Reshaping an antibody interface against a Pseudomonadota transmembrane protein

The surface this antibody covers, on a transmembrane protein from Pseudomonadota, has two parts: strands that mix small hydrophobic side chains with basic ones, and a charge-rich helix that runs into a loop. The binder is an Fv, numbered sequentially along each chain. All structures and binding effects here are computed, and would need experiments to confirm them.

Target sequence: MSVVLASVAFWAAARLTLVGDLGKPEIVHFKARFKRLKTSERKQLEADLTAKKITDKEFLDRLLVDWELKDKAGSAVPYTEQQRAELVEDWDGFEAALVEAYFENGRKAREAAEVAKNSEPPSATTI

Starting antibody, the first parent sequence: VH: QVQLVQSGAEVKKPGSSVKVSCKASGGSIKIDDTSWVRQAPGQGLEWMGWILLLIDQTNYAQKFQGRVIITADESSNTAYMELNSLKSEDTAVYYCAKEYYEPVEIGGKYTYVPGHIWGQGTMVTVSS VL: DIVLTQTPLSLPVSLGDQASISCRSSQSLVNYFGYNMLHWYLQKPGQSPKLLIYKASNRASGVPDRFSGSGSGTDFTLKISRVEAEDLGVYFCSQDYNGYSITFGAGTKLELK

Predicted structure:
């Protein structure tokens, strides 16, 4: 276990599709926060999920650390194990939305952060 | 219906900077990527970078790293692209573009479908 | 960076012709979910680009069914079954396989003979 990895996380955009009052789809936008693992550990965990050696729940138990989610009234939904379990039970596709956030949107965020660390401004303007 | 309206054309001298605005209406600037793409006269499309306010992230194409600054302001629902140290080869039309997502039914369920909406473009001319 | 190579660069047609445009990627564009992250745009003269096909084969809203996309991995094709005057312009493929190397093909100009 690395102390640096335990303190490093990233946000990813998450989307949950619901059926609205008129039967029309409605998208709930929120963000989820995941641990940033070392490359070899990350690849192994992702491979285990793909090979069905672990479940979506087990994958998220390892990686998910927070969210910013609001209810219909605009009030924050706190990140707790109990709240997570309730949302998974109440809303079909909530776990899948979190996994999608990790793989699709989280990849963009991880790669963007890596480039920012390596960047330097160019020299002064030339004419 | 989502629309992107950009600021007007600009004429600049080499070595100066330009800041182009892109105001969204009918949708939020916060929840989807806003990309900037340019096109020199008679040339192809060149991606410059994107911003996603929801997660406080930007990403720049390597060619523009260090010269481009992309920002957005949630309260005005507006994204901005600033390009510094202008050269004559920066003469181009600059576009903002947004992803948008429409739910679709696939196999009897709903899924999220990305798409793009583009601003009208802003001509920036760099000449001495 | 992921390089996209379009062929042909110019495609002269008569109205009513079939048209076929190729885009080849320097690496596979298949993501974790199995989607091909390759998209097609049309830019008409004096206009902004417009999305036609996303994720290789899905028509965007409002796009006529004479447009179809196919291909997987590194090789992709846009087909127009019967060219109409409103289809003339420049076609670009684009990839967003990862957010860091978003790139475009050089374009294919569809024009009257």
């Amino acid at each position: 276990m690395s102390v640096v990895l335990a303190s490093v996380a990233f946000w990813a955009a998450a989307r949950l599709t619901l059926v609205g009052d008129l039967g029309k789809p409605e998208i709930v936008h929120f963000k989820a926060r995941f641990k940033r693992l070392k490359t070899s550990e990350r690849k192994q965990l992702e491979a285990d999920l793909t090979a069905k050696k672990i479940t979506d729940k087990e994958f998220l138990d390892r990686l998910l650390v927070d969210w910013e989610l609001k209810d219909k009234a605009g009030s924050a939904v706190p990140y707790t194990e109990q709240q997570r379990a309730e949302l998974v039970e109440d809303w079909d596709g909530f776990e899948a939305a979190l996994v999608e956030a990790y793989f699709e949107n989280g990849r963009k965020a991880r790669e963007a952060a890596e480039v920012a660390k390596n960047s330097e401004p160019p020299s002064a303007t030339t004419i | 219906q989502v629309q992107l309206v950009q600021s007007g054309a600009e004429v600049k001298k080499p070595g100066s900077s330009v800041k182009v605005s892109c105001k969204a209406s009918g949708g939020s600037i916060k929840i989807d990527d806003t990309s900037w793409v340019r096109q020199a006269p008679g040339q192809g499309l060149e991606w410059m970078g994107w911003i996603l306010l929801l997660i406080d992230q930007t990403n720049y194409a390597q060619k523009f790293q260090g010269r481009v600054i992309i920002t957005a302001d949630e309260s005005s629902n507006t994204a901005y692209m600033e390009l510094n140290s202008l050269k004559s080869e920066d003469t181009a039309v600059y576009y903002c573009a947004k992803e948008y997502y429409e739910p679709v039914e696939i196999g009897g369920k709903y899924t999220y479908v990305p798409g793009h909406i583009w601003g009208q473009g802003t001509m920036v001319t760099v000449s001495s | 960076d992921i390089v996209l190579t379009q062929t042909p660069l110019s495609l002269p047609v008569s109205l009513g012709d079939q048209a076929s445009i190729s885009c080849r990627s320097s690496q596979s564009l298949v993501n974790y979910f199995g989607y091909n992250m390759l998209h097609w745009y049309l830019q008409k003269p004096g206009q902004s680009p417009k999305l036609l096909i996303y994720k290789a084969s899905n028509r965007a809203s409002g796009v006529p069914d004479r447009f179809s996309g196919s291909g997987s991995g590194t090789d992709f094709t846009l087909k127009i079954s019967r060219v109409e005057a409103e289809d003339l312009g420049v076609y670009f493929c684009s990839q967003d396989y990862n957010g860091y190397s978003i790139t475009f093909g050089a374009g294919t100009k569809l024009e009257l003979k």

A quick check on heavy-chain Ile31→Phe/Ile55→Tyr/Thr58→Phe: predicted gain, loss, or wash? A large loss, so the parent sequence stays. Ile31 rests against target His29 and Ile55 against target Trp11, Ala12 and Lys31, while Thr58 makes no lasting contact. The variant cannot be placed reliably, so crowding by the aromatic rings is only a guess.

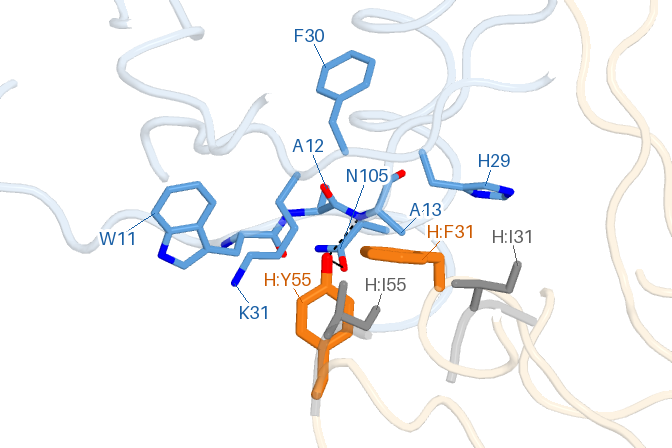
Heavy-chain Ile55→Tyr/Ile31→Phe with target Trp11, Ala12, His29 and Lys31, showing old side chains in gray, new ones in orange and target residues in blue. Here and below, any dashes link polar atoms that lie close in one sampled model; a bond that most other predictions lack is treated as absent in the text.

Is heavy-chain Pro114→Lys with light-chain Tyr100→Met predicted to bind more strongly than the parent sequence, or more weakly? More strongly, and both swaps carry forward. Light-chain Tyr100 lies against target Val115, whereas the flexible methionine settles on target Lys108 and Glu111, perhaps suiting their hydrocarbon stems. The antibody shifts, gaining a salt bridge from heavy-chain Asp32 to target Arg15 but losing some packing elsewhere. Heavy-chain position 114 stays off the target, though it could act through loop shape.

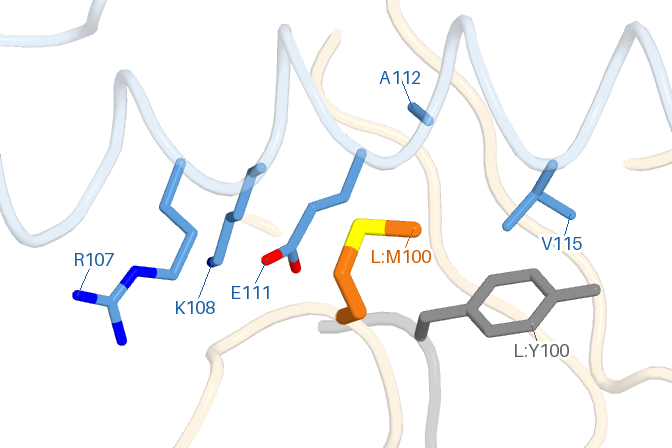
Light-chain Tyr100→Met with target Lys108, Glu111 and Val115.

Does heavy-chain Ile31→Asn/Gln57→Lys/Tyr101→Asp bind less well than the parent sequence in the prediction? No, it binds better, and all three swaps are kept. Asn31 still meets target His29. Where Gln57 only leans on target Ala109, Lys57 hydrogen-bonds to the backbone of target Ala109 and Ala112 and forms a salt bridge with target Glu114. Asp101 adds a salt bridge to the contact tyrosine made with target Arg15.

As the pose adjusts, heavy-chain Asp32 lets go of that arginine, and heavy-chain Asp56 pairs backbone to backbone with target Val115. Charge matching plausibly helps, although no swap is tested alone.

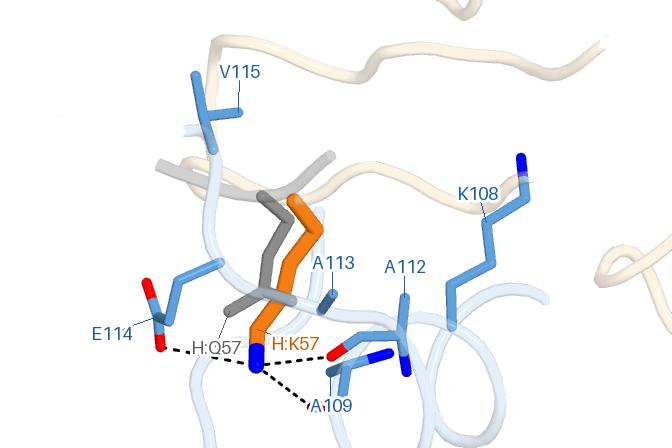
Heavy-chain Gln57→Lys with target Ala109, Ala112 and Glu114.

Is heavy-chain Asn31→Asp with light-chain Asn98→Gly likely to strengthen binding? No, the predicted effect is neutral, and neither is kept. Asp31 sits against target His29 as asparagine does. Glycine gives up most of Asn98's contact with target Arg107, while a new hydrogen bond from light-chain Asn31 to target Glu104 may compensate.

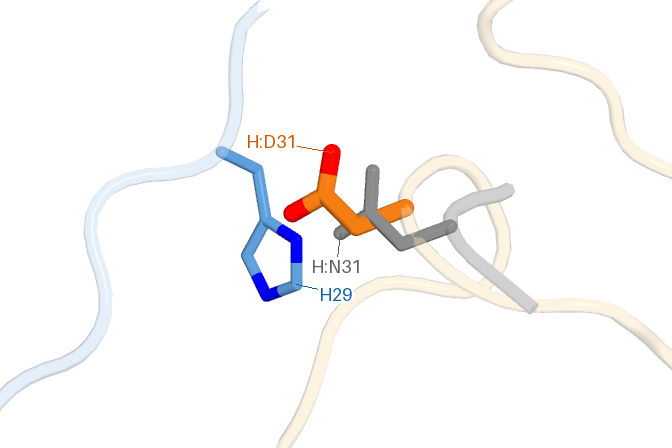
Heavy-chain Asn31→Asp with target His29.

Would heavy-chain Asp56→Asn/Thr58→Met with light-chain Phe33→Lys hurt the antibody's grip? No, predicted binding holds steady, and the parent sequence stays. Heavy-chain positions 56 and 58 keep their bonds to target Val115 and Ala113, probably because these run between backbones. Light-chain position 33 trades aromatic packing against target Glu100, Phe103 and Glu104 for a salt bridge to that same Glu100.

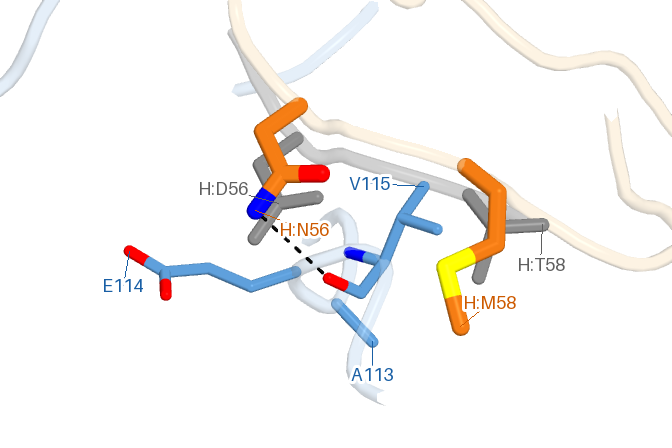
Heavy-chain Thr58→Met/Asp56→Asn with target Ala113, Glu114 and Val115.

Gain, loss, or wash for heavy-chain Leu52→Ile with light-chain Tyr32→Asn/Phe33→Arg? A large predicted loss, and the swaps are dropped. Leu52 only grazes the target, but both light-chain rings lie against target Phe103, and Tyr32 hydrogen-bonds to target Thr50. No dependable pose emerges. Since the previous round tolerates losing Phe33, removing both rings is a reasonable suspect.

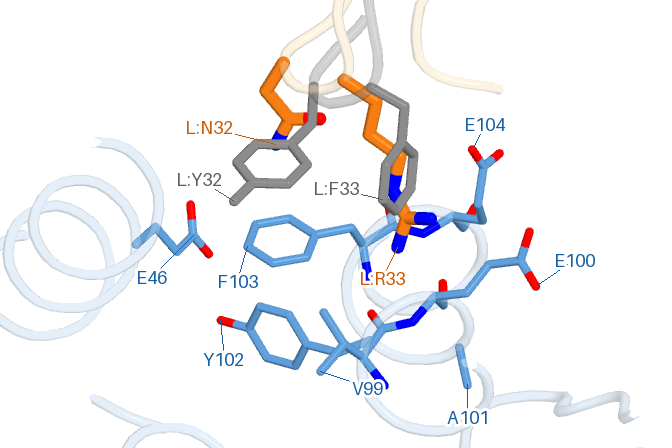
Light-chain Phe33→Arg/Tyr32→Asn, overlaid on the parent's pose, with target Glu100, Phe103 and Glu104.

Which better describes heavy-chain Asp32→Ser/Thr58→Val/Asp101→Trp with light-chain Asn98→Lys: a stronger binder or a weaker one? A much weaker one, by prediction, so it is set aside. In the parent sequence, Asp32 skims target His29, Thr58 pairs with target Ala113, Asp101 bridges to target Arg15 and Asn98 touches target Arg107. The new geometry is uncertain, but losing the salt bridge and putting lysine near an arginine could both be costly.

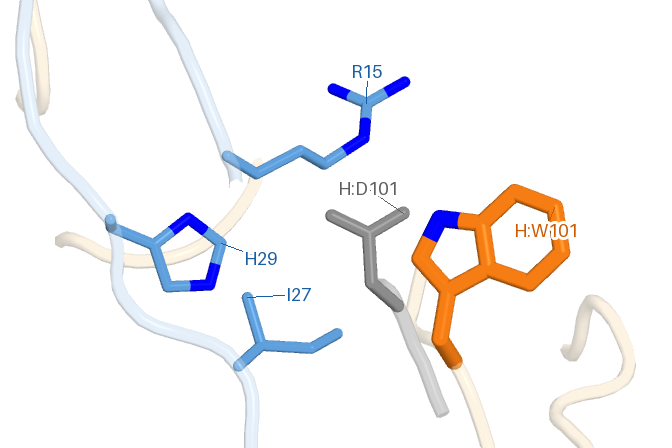
Heavy-chain Asp101→Trp, overlaid on the parent's pose, with target Arg15, Ile27 and His29.

Does heavy-chain Glu102→Ile with light-chain Asn31→Leu bind less well? No, it is predicted to bind about as well, and the parent sequence stands. Either side chain at heavy-chain 102 merely brushes target Ile27. Leu31 exchanges a faint touch on target Glu104 for packing against target Arg107. The pose moves, and heavy-chain contacts with target Ala112 and Val115 slip, possibly cancelling the gains.

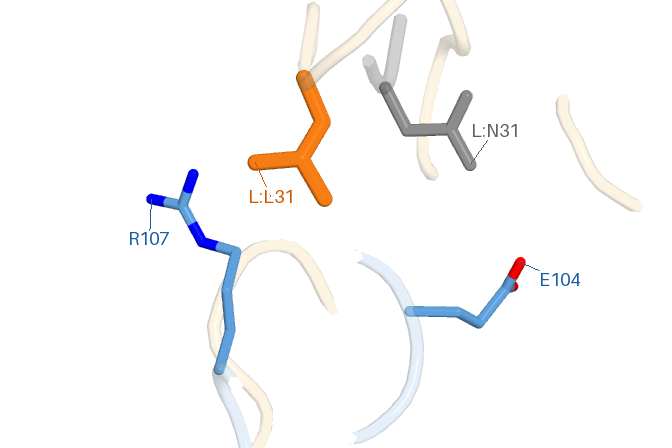
Light-chain Asn31→Leu with target Glu104 and Arg107.

Is heavy-chain Leu54→Trp/Lys57→Met/Tyr110→Phe with light-chain Tyr32→His likely to strengthen binding? No, it is predicted to weaken it greatly, and nothing is kept. The original residues meet target Ala13, Glu114, Thr17 and Phe103, respectively, and the variant's contacts cannot be assigned with confidence. Methionine cannot supply Lys57's salt bridge, and tryptophan may be too bulky at 54, but the causes remain entangled.

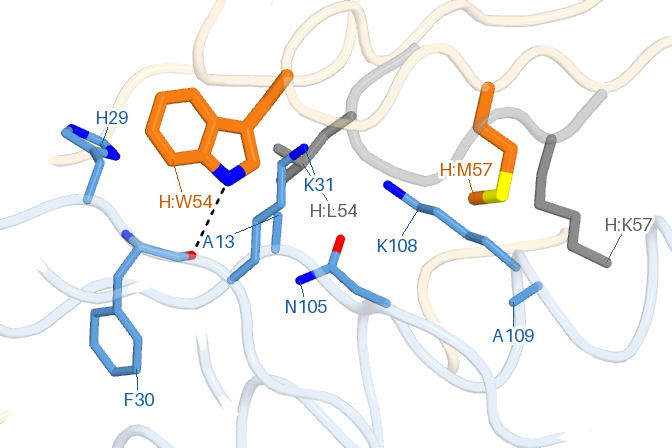
Heavy-chain Lys57→Met/Leu54→Trp with target Ala13, Lys31, Lys108 and Ala109.

Would heavy-chain Lys57→Tyr/Glu105→Met/Tyr112→Trp with light-chain Tyr32→Trp hurt the grip? Yes, modelled binding weakens sharply, so the parent sequence remains. Tyr57 rests on target Lys108 and Ala112 without lysine's polar bonds, and Met105 loses a marginal touch on target Pro25. Trp112 abandons hydrogen bonds to target Arg15 and Glu100 for packing around target Pro25 and Ile27. Trp32 keeps target Phe103 but loses the bond to target Thr50. In this shifted pose, packing seems a poor substitute for polar bonds.

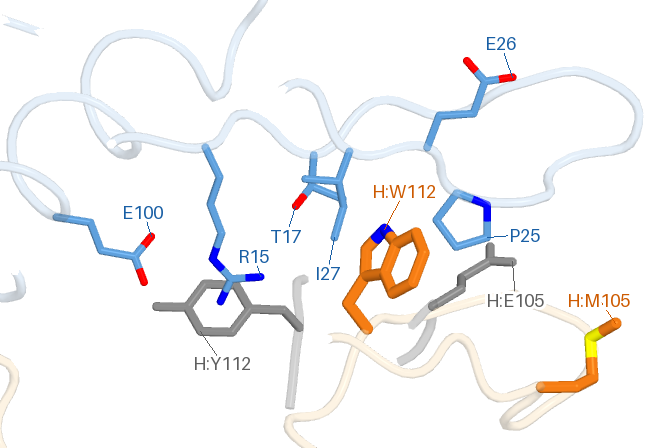
Heavy-chain Tyr112→Trp/Glu105→Met with target Arg15, Pro25, Ile27 and Glu100.

How does heavy-chain Leu54→Pro/Asp56→Thr/Asn59→Tyr come out: gain, loss, or wash? A large computed loss, and it is discarded. Leu54 normally touches target Ala13, Asp56 pairs with target Val115, and Asn59 has no regular partner. Proline might distort the antibody loop, but there is no trustworthy pose to confirm it.

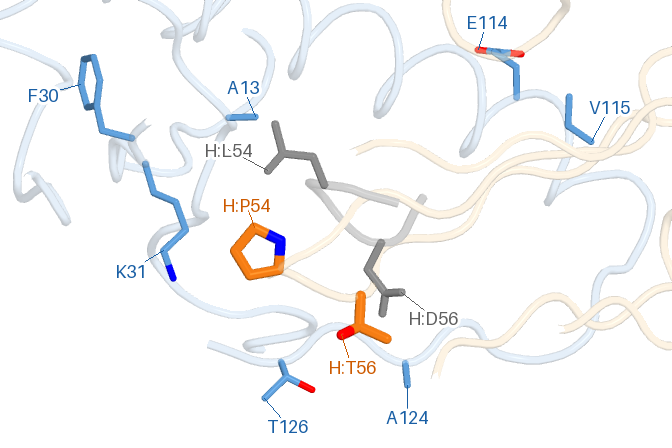
Heavy-chain Asp56→Thr/Leu54→Pro with target Ala13, Lys31, Glu114 and Val115.

Does heavy-chain Lys30→Ser/Tyr100→Arg/His116→Met with light-chain Ser101→Arg make a stronger binder or a weaker one? A stronger one, as modelled, and it becomes the parent sequence. None of these positions holds a steady contact beforehand, and afterward only Arg100 grazes target Arg15. Light-chain Tyr32 even loses its bond to target Thr50. The contacts do not explain this gain.

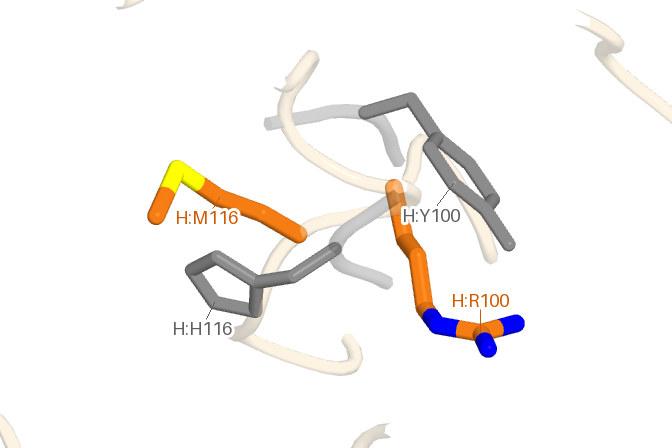
Heavy-chain Tyr100→Arg/His116→Met, with no target residue close enough to draw.

Does heavy-chain Val104→Phe with light-chain Asn31→Ser bind less well than the parent sequence? No, predicted binding is about equal, and neither swap is adopted. Position 104 stays clear of the target, while position 31 goes from no lasting contact to skimming target Glu104. Such peripheral roles fit the lack of change.

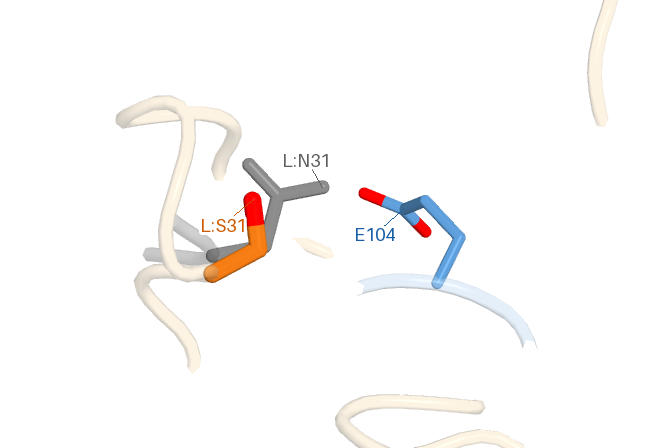
Light-chain Asn31→Ser with target Glu104.

Is heavy-chain Ile55→Lys/Asp56→Ile/Asp101→Tyr likely to strengthen binding? No, far weaker binding is predicted, and the parent sequence stays. Ile55 nestles among target Trp11, Ala12, Ala13, Lys31 and Ala109, a largely nonpolar patch that probably suits lysine poorly. Replacing Asp56 removes a like charge near target Glu114, but replacing Asp101 sacrifices the salt bridge to target Arg15. With the variant's placement unresolved, these remain inferences.

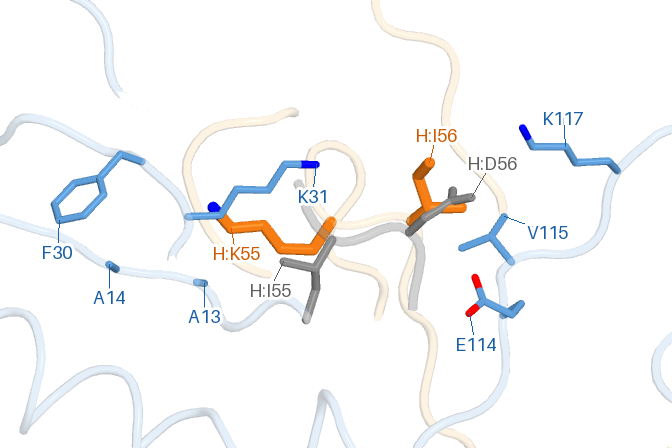
Heavy-chain Ile55→Lys/Asp56→Ile, overlaid on the parent's pose, with target Ala13, Lys31, Glu114 and Val115.

Would heavy-chain Val104→Phe with light-chain Met37→Ser hurt the grip? No, binding is expected to hold steady, and the swaps are left out. Neither position engages the target before or after. Light-chain Asn31 and Tyr35 gain hydrogen bonds to target Glu104, without evident benefit.

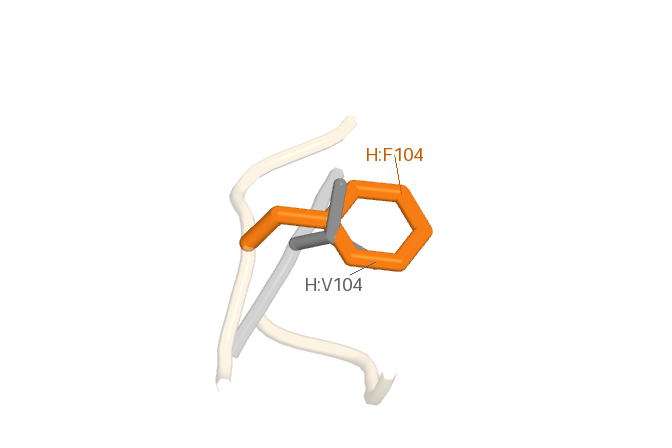
Heavy-chain Val104→Phe, with no target residue near enough to show.

The best design comes from round twelve and is predicted to bind far better than the start. It carries heavy-chain Lys30→Ser/Ile31→Asn/Gln57→Lys/Tyr100→Arg/Tyr101→Asp/Pro114→Lys/His116→Met and light-chain Tyr100→Met/Ser101→Arg.

Final sequence: VH: QVQLVQSGAEVKKPGSSVKVSCKASGGSISNDDTSWVRQAPGQGLEWMGWILLLIDKTNYAQKFQGRVIITADESSNTAYMELNSLKSEDTAVYYCAKERDEPVEIGGKYTYVKGMIWGQGTMVTVSS VL: DIVLTQTPLSLPVSLGDQASISCRSSQSLVNYFGYNMLHWYLQKPGQSPKLLIYKASNRASGVPDRFSGSGSGTDFTLKISRVEAEDLGVYFCSQDYNGMRITFGAGTKLELK

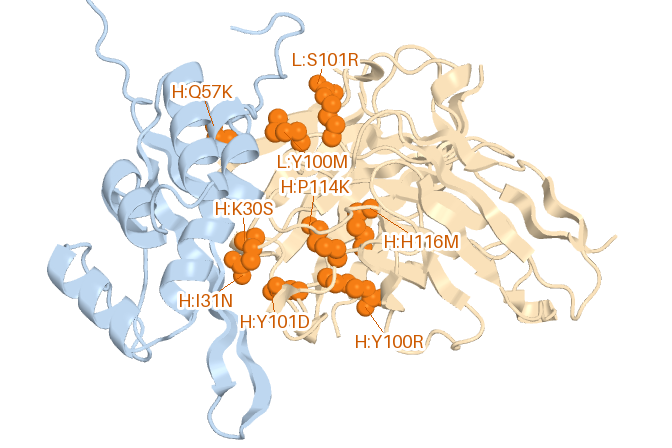
The whole final complex, with the target pale blue, the antibody pale orange and side chains that differ from the start as orange spheres.

What does this target want from a binder? The predictions favor matched charges: acidic heavy-chain Asp33 and Asp101 facing target Lys108 and Arg15, and long, basic heavy-chain Lys57 reaching target Glu114. They also favor backbone pairing from heavy-chain 56 and 58 to target Val115 and Ala113, which survives some side-chain changes.

Around those bonds, they favor aliphatic heavy-chain Leu54 and Ile55 near target Ala13, and flexible light-chain Met100 along the helix. Aromatic rings complete the modelled interface, with heavy-chain Trp50 on target Lys108, heavy-chain Tyr112 by target Arg15 and Thr17, and light-chain Tyr32 on target Phe103.

The predictions argue against large rings, charge or proline in the heavy-chain 54–55 pair, against removing the charges at heavy-chain 57 and 101, and against replacing light-chain Tyr32. Every round combines swaps, so each of these preferences is inferred from groups of changes.